# Reading the interface of a minibinder against a DUF3783 protein

The target is a DUF3783 domain-containing protein from Euryarchaeota, or possibly one domain of it: MKKQKHIVIYGYNKEDVNKLIIFLENKLDVKLEIISASGKESFKIADILENSESTFFEEKEEKVVMFLDFLDEEIRYLLYNFSEINIPKPLFCVLTEHNIEWNFDKLIMDLKEERKHFEEKRKSESSC

The starting design is a 64-residue minibinder: NEEEEKEELGKAYFVILLEIYQKSGKKGGPSISFLSEFDFEEMSLEEFLEIAEEIEEYFEKRAQ

Computed backbone of the complex, before any changes:
């Protein structure tokens, strides 16, 4: 029995999106509904979710994968096995009651700042 | 057995940290990529508690 899962994808071309879909559907035994944020950077995430019919995928330097309704175990599996897909690693995030009201470009900037913070902190702690 | 205990404990650490991330990041867009940097099966309780504190502190500072 396949569970239906929803995921927002940004910054991958269509070929890489297909690789991600194949991987997730096979490994997690789920059916994916893809919501593309390409070309919708200035829209609220809520509006992107409501107008989820786009099949436009535009490659960008920053990639984002947003989980909407994944189980914790499914998220863990993808995070630890992502390199098997052979696509650039994205910024992983989850949908929240608060970020759903943000423009997608605000989300990208927030995720980049968070990544930078933890990367700089971990580099500082491991320098001996 | 020891390997099975490490695996189960590592899964618990991941789930708890993920829940802390989601709870602490209510007002942000939590980037959960940070969780992929750790070997949870080899993580000590002390390391787990330090990471949990780092996550909570980050989002507390942002809330201000």
């Amino acid at each position: 029995m396949k569970k239906q899962k929803h995921i927002v994808i940004y910054g991958y071309n269509k070929e890489d999106v297909n690789k991600l879909i194949i991987f997730l559907e096979n490994k997690l035994d789920v059916k994916l509904e893809i919501i593309s944020a390409s070309g919708k950077e200035s829209f609220k995430i809520a509006d992107i979710l409501e107008n989820s019919e786009s099949t436009f995928f535009e490659e960008k330097e920053e990639k984002v994968v947003m989980f909407l309704d994944f189980l914790d175990e499914e998220i863990r599996y993808l995070l630890y096995n992502f390199s098997e897909i052979n696509i650039p690693k994205p910024l992983f995030c989850v949908l929240t009651e608060h970020n759903i009201e943000w423009n997608f470009d605000k989300l990208i900037m927030d995720l980049k700042e968070e990544r930078k913070h933890f990367e700089e902190k971990r580099k500082s702690e491991s320098s001996c | 057995n020891e390997e099975e205990e490490k695996e189960e404990l590592g899964k618990a650490y991941f789930v708890i940290l993920l829940e802390i991330y989601q709870k602490s990041g209510k007002k942000g867009g939590p980037s959960i990529s940070f969780l992929s940097e750790f070997d949870f099966e080899e993580m000590s309780l002390e390391e787990f508690l330090e990471i949990a504190e780092e996550i909570e502190e980050y989002f507390e500072k942002r809330a201000q």

The target site has a helical face running from D72 to Y80, a strand carrying F92 and V94, a loop around H98, and a highly charged helical stretch from D110 to E125 that includes F118. The binder meets these with three helices and the loops between them. Residues numbered up to 64 here are the binder's, and all higher numbers are the target's.

Every binding verdict is a prediction from a modeled interface, with structures and outcomes computed rather than measured.

## 1. S31->D + F38->Y + F59->L

In the binder's loops, S31 touches target L111 and E114, and F38 rests against R122. F59, in helix 3, only grazes E114. Following these substitutions, the complex is predicted to be about equally stable, so the starting design stays.

D31 trades the L111 contact for a salt bridge to R115, Y38 adds a backbone hydrogen bond to Y80, and L59 has no steady partner. The gains and losses may simply offset each other.

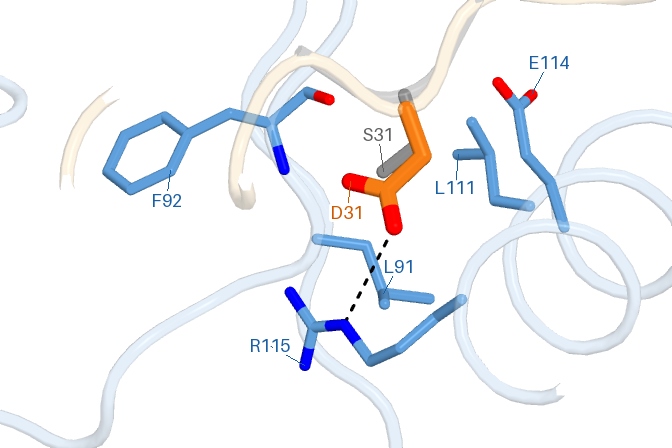
S31->D near target L111, E114 and R115, with the old side chain gray, the new one orange and target residues blue. In every panel, a dashed line is a polar contact in that particular model; the discussion ignores those that don't recur across predictions.

## 2. Y21->D + P30->K + I32->A

Y21 in helix 1 hydrogen-bonds to target E114, and loop residue P30 touches T96. I32 nestles among F67, L79 and F92 while pairing with the F92 backbone. The predicted binding outcome, compared with the best design so far, is a large loss.

The variant has no reliable placement on the target. Trimming a hydrophobic anchor to alanine is a plausible cause, but either new charge could contribute.

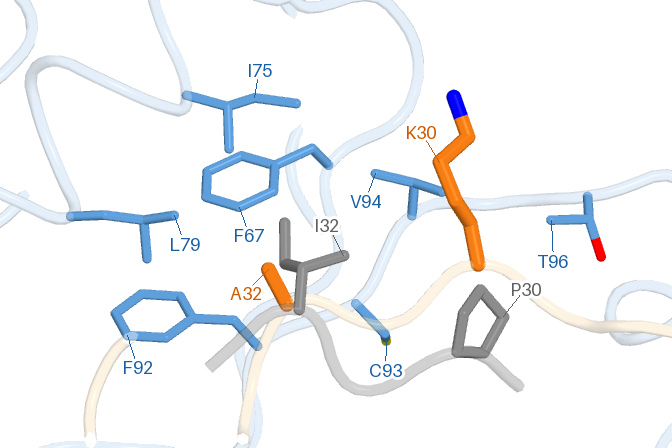
I32->A and P30->K with target F67, L79, F92 and T96.

## 3. L18->F + L35->D

L18 in helix 1 lies against target D72 and I75, while L35 in helix 2 just brushes L79. Here's what the pair does to this binder: it leaves predicted affinity about unchanged, and is not kept.

F18 also reaches R76 and L79, and D35 sits marginally against R115. However, the binder shifts, separating K11 from R76 and F14 from I75. The larger ring seems to redistribute contact without improving the fit.

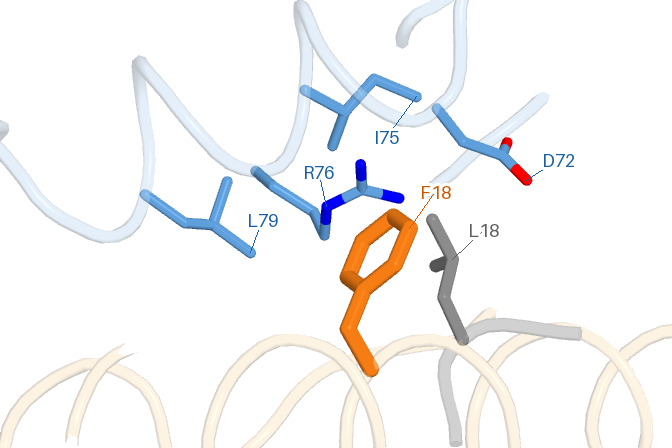
L18->F with target D72, I75, R76 and L79.

## 4. K27->D + P30->W + E54->Y

Loop residues K27 and P30 touch target H98 and T96, respectively. E54 in helix 3 forms a salt bridge with K121 but sits near the acidic E125. As a result of these substitutions, predicted affinity is essentially neither gained nor lost.

D27 hydrogen-bonds to H98, and W30 reaches W102 and pairs with the V94 backbone. Y54 gives up the salt bridge for contact with F118 and a hydrogen bond to E125. The new contacts bring no net benefit, and the starting design remains.

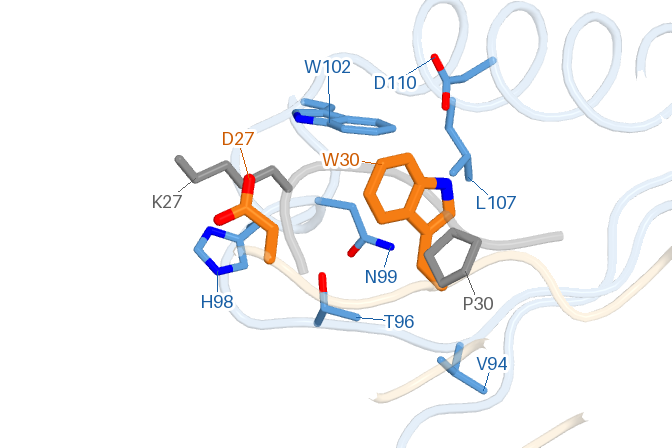
P30->W and K27->D with target V94, T96, H98 and W102.

## 5. P30->V + S33->D

P30 sits against target T96, and S33 in helix 2 hydrogen-bonds to the F92 backbone. Following this pair, the modeled complex is about as stable as before, so the best design so far stands.

V30 pairs with the V94 backbone, while D33 pairs with that of F92 and forms salt bridges to K89 and R115. Aspartate looks suited to these basic neighbors, but desolvating it, or losing proline's rigidity, may cancel the benefit.

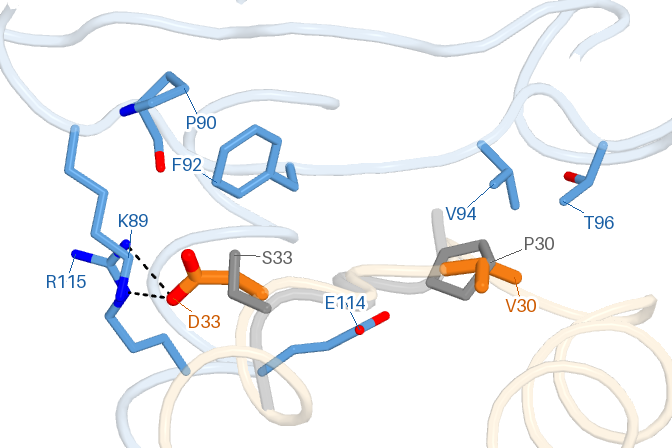
P30->V and S33->D with target K89, F92, V94 and R115.

## 6. F14->W + F34->D

F14 in helix 1 covers target I75, R76 and L79, and F34 in helix 2 leans on F118 and R122. Against the best design so far, the predicted binding outcome is a loss.

No dependable bound arrangement emerges. Tryptophan may crowd its site, and aspartate is a poor replacement for a ring beside F118, but the two effects cannot be separated.

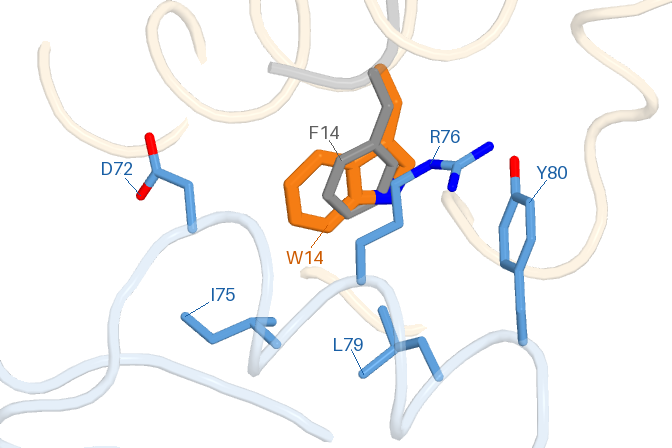
F14->W with target I75, R76, L79 and Y80.

## 7. Y21->I + K27->N + S33->D

Y21 hydrogen-bonds to target E114, K27 touches H98, and S33 bonds to the F92 backbone. Here's what the combination does: it raises predicted affinity greatly, and all three substitutions are carried forward.

I21 has no steady target contact, N27 skims W102 and D110, and D33 touches F92 and forms a salt bridge with R115. The binder's G29 backbone gains hydrogen bonds to N99 and E114, so removing tyrosine may let the loop settle against E114 instead. S33->D brings no net gain in variant 5, which cautions against crediting it alone.

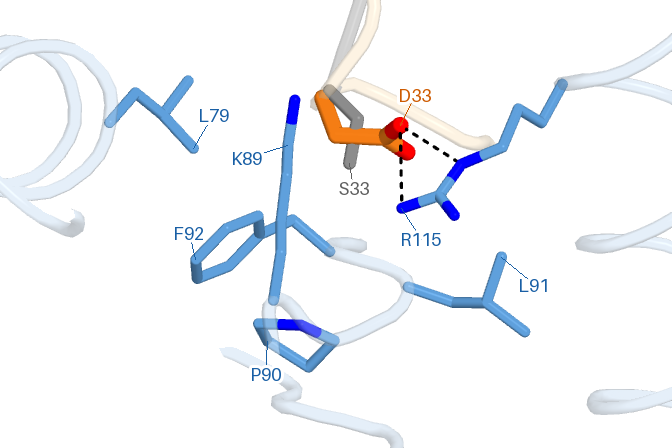
S33->D with target K89, F92 and R115.

## 8. S31->D + F34->P

S31 touches target E114 and makes a backbone hydrogen bond with it, while F34 rests on F118. As a result of this pair, much predicted affinity is lost.

The binder finds no convincing position. Proline is the likelier culprit, since it removes both an aromatic ring and a backbone NH from helix 2. D31 is tolerated in variant 1, although it now has an acidic neighbor in D33.

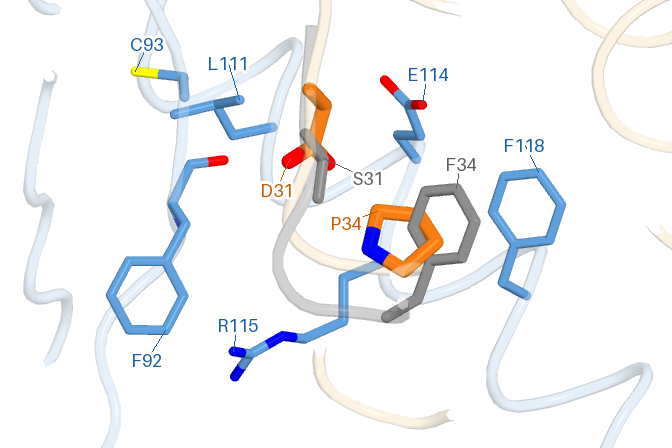
S31->D and F34->P with target E114, R115 and F118.

## 9. G29->Y + I55->F

The backbone of loop residue G29 hydrogen-bonds to target N99 and E114, and I55 in helix 3 touches F118. Following these substitutions, the complex is predicted to be far less stable.

Y29 lies against W102 and D110 without those hydrogen bonds, F55 still meets F118, and the binder's I32 leaves L79. The loop may need glycine's small size and flexibility, though extra bulk at 55 could also hurt.

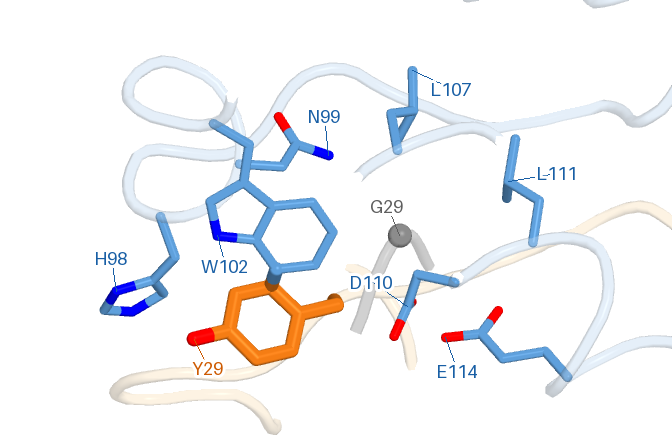
G29->Y with target N99, W102, D110 and E114.

## 10. I32->V + F38->Y

I32 contacts target F67, L79, F92 and C93, while F38 touches R122 and makes a backbone hydrogen bond to Y80. The predicted binding outcome, relative to the best design so far, is a gain, and both substitutions are kept.

V32 retains its contact and backbone pairing with F92 but loses the other partners. Y38 behaves like F38, and the binder's D33 gains a hydrogen bond to the F92 backbone. A smaller branched side chain may seat the loop better along the strand, but valine's share is not isolated.

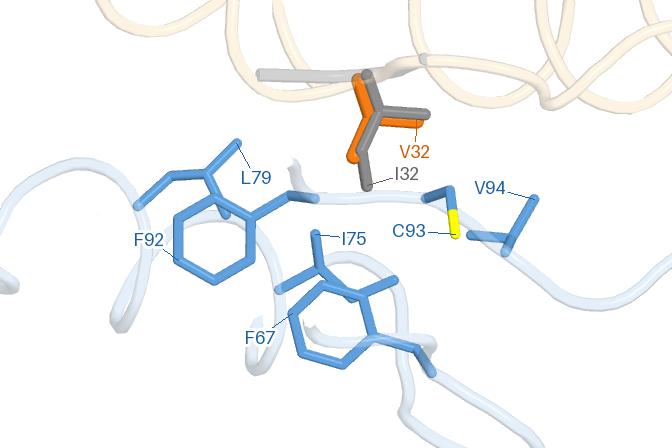
I32->V with target F67, L79, F92 and C93.

## 11. K11->Y + N27->K + E37->Y

K11 in helix 1 touches target R76, and N27 now hydrogen-bonds to H98. E37 in helix 2 forms a salt bridge with R122, close to the acidic E119. Here's what these changes do: they lower predicted affinity sharply.

Y11 adds contact with E73, and Y37 exchanges the salt bridge for a hydrogen bond to E119. K27 lets go of H98, and the surrounding loop loses backbone hydrogen bonds to T96 and N99. Those polar losses probably outweigh what the rings add.

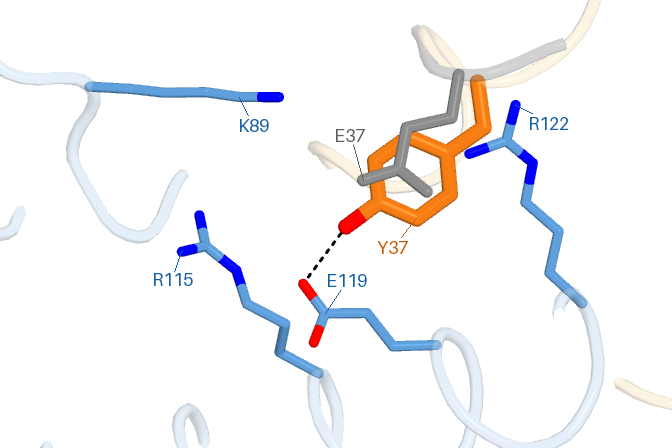
E37->Y with target K89, R115, E119 and R122.

## 12. V32->K + R62->E

V32 pairs with target F92, and R62 in helix 3 forms salt bridges with D110 and E114. As a result of these substitutions, a great deal of predicted affinity is lost.

There is no trustworthy bound structure to inspect, but both changes look costly. Lysine brings a charge to a hydrophobic patch, and glutamate would face acidic residues.

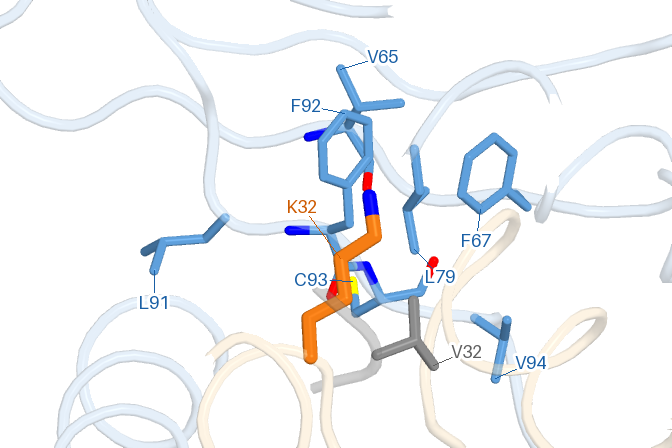
V32->K, overlaid on the earlier design's pose, with target F67, L79, F92 and V94.

## 13. P30->Y + F40->L

P30 rests on target V94 and T96, while F40, in the next loop, only grazes Y80. Following this pair, the modeled complex is less stable.

Y30 touches T96 and H98 and makes a backbone hydrogen bond to E114, and L40 stays peripheral. Binder K26 and N27 lose their hydrogen bonds to T96 and H98, suggesting that the ring disturbs this loop arrangement. Size alone is an unlikely explanation, since the starting design tolerates tryptophan here.

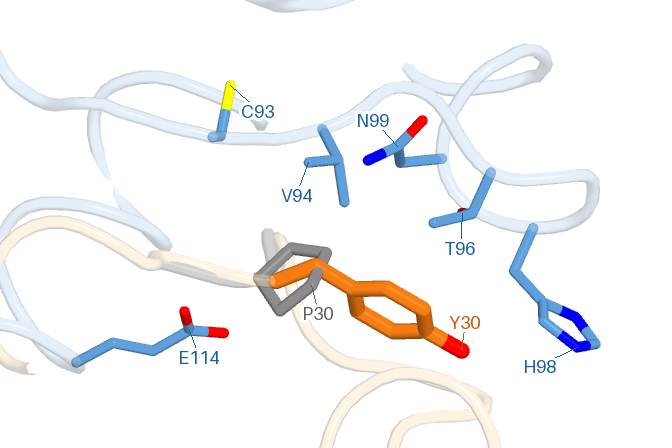
P30->Y with target V94, T96, H98 and E114.

## 14. D33->W + R62->E

D33 bonds to the target's F92 backbone and pairs its charge with R115, while R62 pairs with D110 and E114. Compared with the best design so far, the predicted binding outcome is a large loss.

W33 spreads across F92, R115 and E119 without aspartate's polar bonds, and E62 sits near the like-charged D110. Lost charge complementarity at both positions is the likely reason.

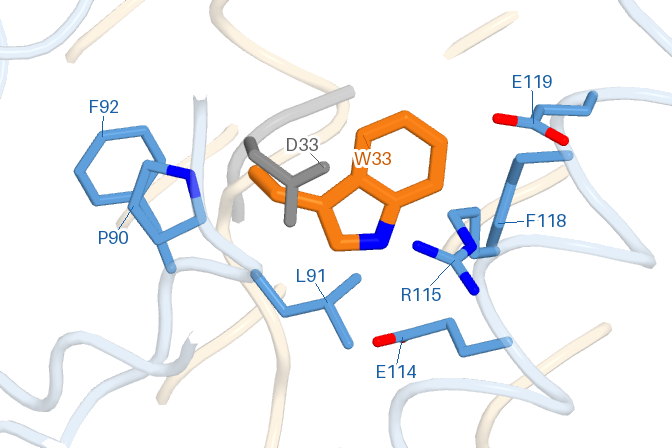
D33->W with target F92, R115 and E119.

## 15. D33->E + E37->D

These helix 2 residues form salt bridges, D33 with target R115 and E37 with R122. Here's what swapping them does: it lowers predicted affinity.

D37 keeps its bridge. E33 still bonds to the F92 backbone and touches R115, but that salt bridge is gone. One extra methylene may be enough to misplace the carboxylate, so even substitutions that preserve charge can carry a cost.

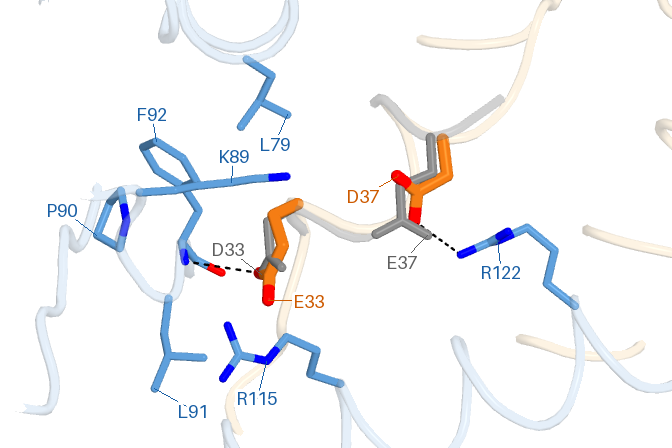
D33->E and E37->D with target K89, F92, R115 and R122.

## 16. V15->Y + E54->N

V15 in helix 1 touches target D72, and E54 lies against K121 near the acidic E125. As a result of this pair, predicted affinity is gained, and both substitutions are carried forward.

Y15 extends across D72, E73 and R76. N54 keeps the K121 contact and hydrogen-bonds to E125. The benefit could come from broader coverage of the target helix, relief of charge repulsion, or both.

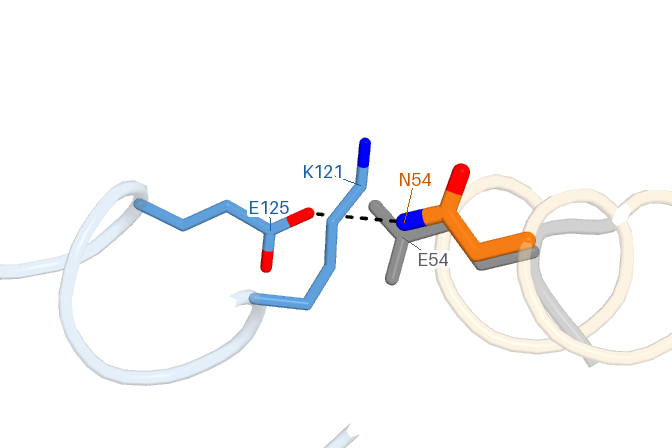
E54->N with target K121 and E125.

## 17. Q22->E + I55->Y

Q22 in helix 1 touches target V94, and I55 sits against F118. Following these substitutions, the complex is expected to be much less stable.

E22 lands near the negative D72, while Y55 still contacts F118. Binder L18 leaves I75, and K26 loses its backbone bond to T96. Repulsion is one plausible cause. Crowding at 55 is another, which would also fit variant 9.

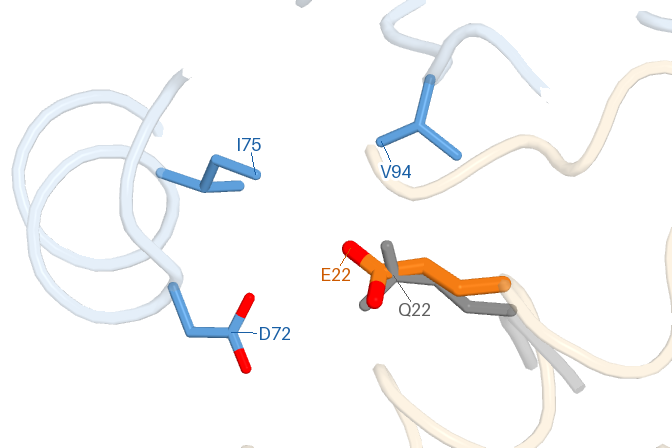
Q22->E with target D72, I75 and V94.

## 18. L18->V + E50->K

L18 contacts target D72 and I75, and E50 in helix 3 sits near the like-charged E125. The predicted binding outcome against the best design so far is a wash, and neither substitution is kept.

V18 loses I75, which the binder's F14 picks up. K50 touches E125 without forming a salt bridge. Reduced repulsion may balance the smaller side chain at 18, or both effects may be minor.

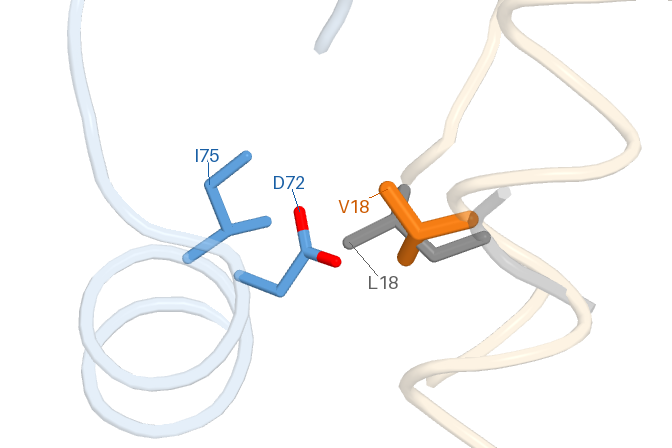
L18->V with target D72 and I75.

## What the predictions favor

The overall best is variant 16, which is predicted to bind far better than the start and has a confidently modeled interface. It carries V15->Y + Y21->I + K27->N + I32->V + S33->D + F38->Y + E54->N.

Its sequence is: NEEEEKEELGKAYFYILLEIIQKSGKNGGPSVDFLSEYDFEEMSLEEFLEIAENIEEYFEKRAQ

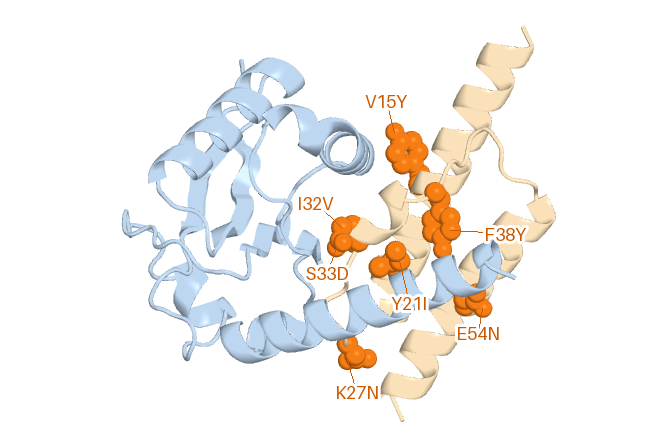
The whole final complex, with the target pale blue, the binder pale orange and side chains that differ from the start as orange spheres.

The predictions favor a binder loop that fits closely along the target's strand and adjoining loop. That means asparagine at 27 for H98, glycine at 29 for backbone hydrogen bonds, and a compact, branched hydrophobic residue at 32 against F92. Around this center, they favor matched charges, with aspartate at 33 facing target R115 and arginine at 62 facing D110 and E114. A neutral polar residue at 54 appears to suit E125.

On the flanks, the favored design uses aromatic and aliphatic side chains. Binder F14, Y15 and L18 cover the target helix from D72 to Y80, while F34, I55, Y58 and F59 gather around F118.

The predictions disfavor variants with rings at 29 or 55, alanine or lysine at 32, glutamate or tryptophan at 33, aspartate or proline at 34, or an acid at 22 or 62. Because every substitution comes with others, these individual preferences are inferences. The broader pattern is that extra contact from a larger side chain does not pay when the loop's hydrogen bonds or a well-placed salt bridge are lost along the way.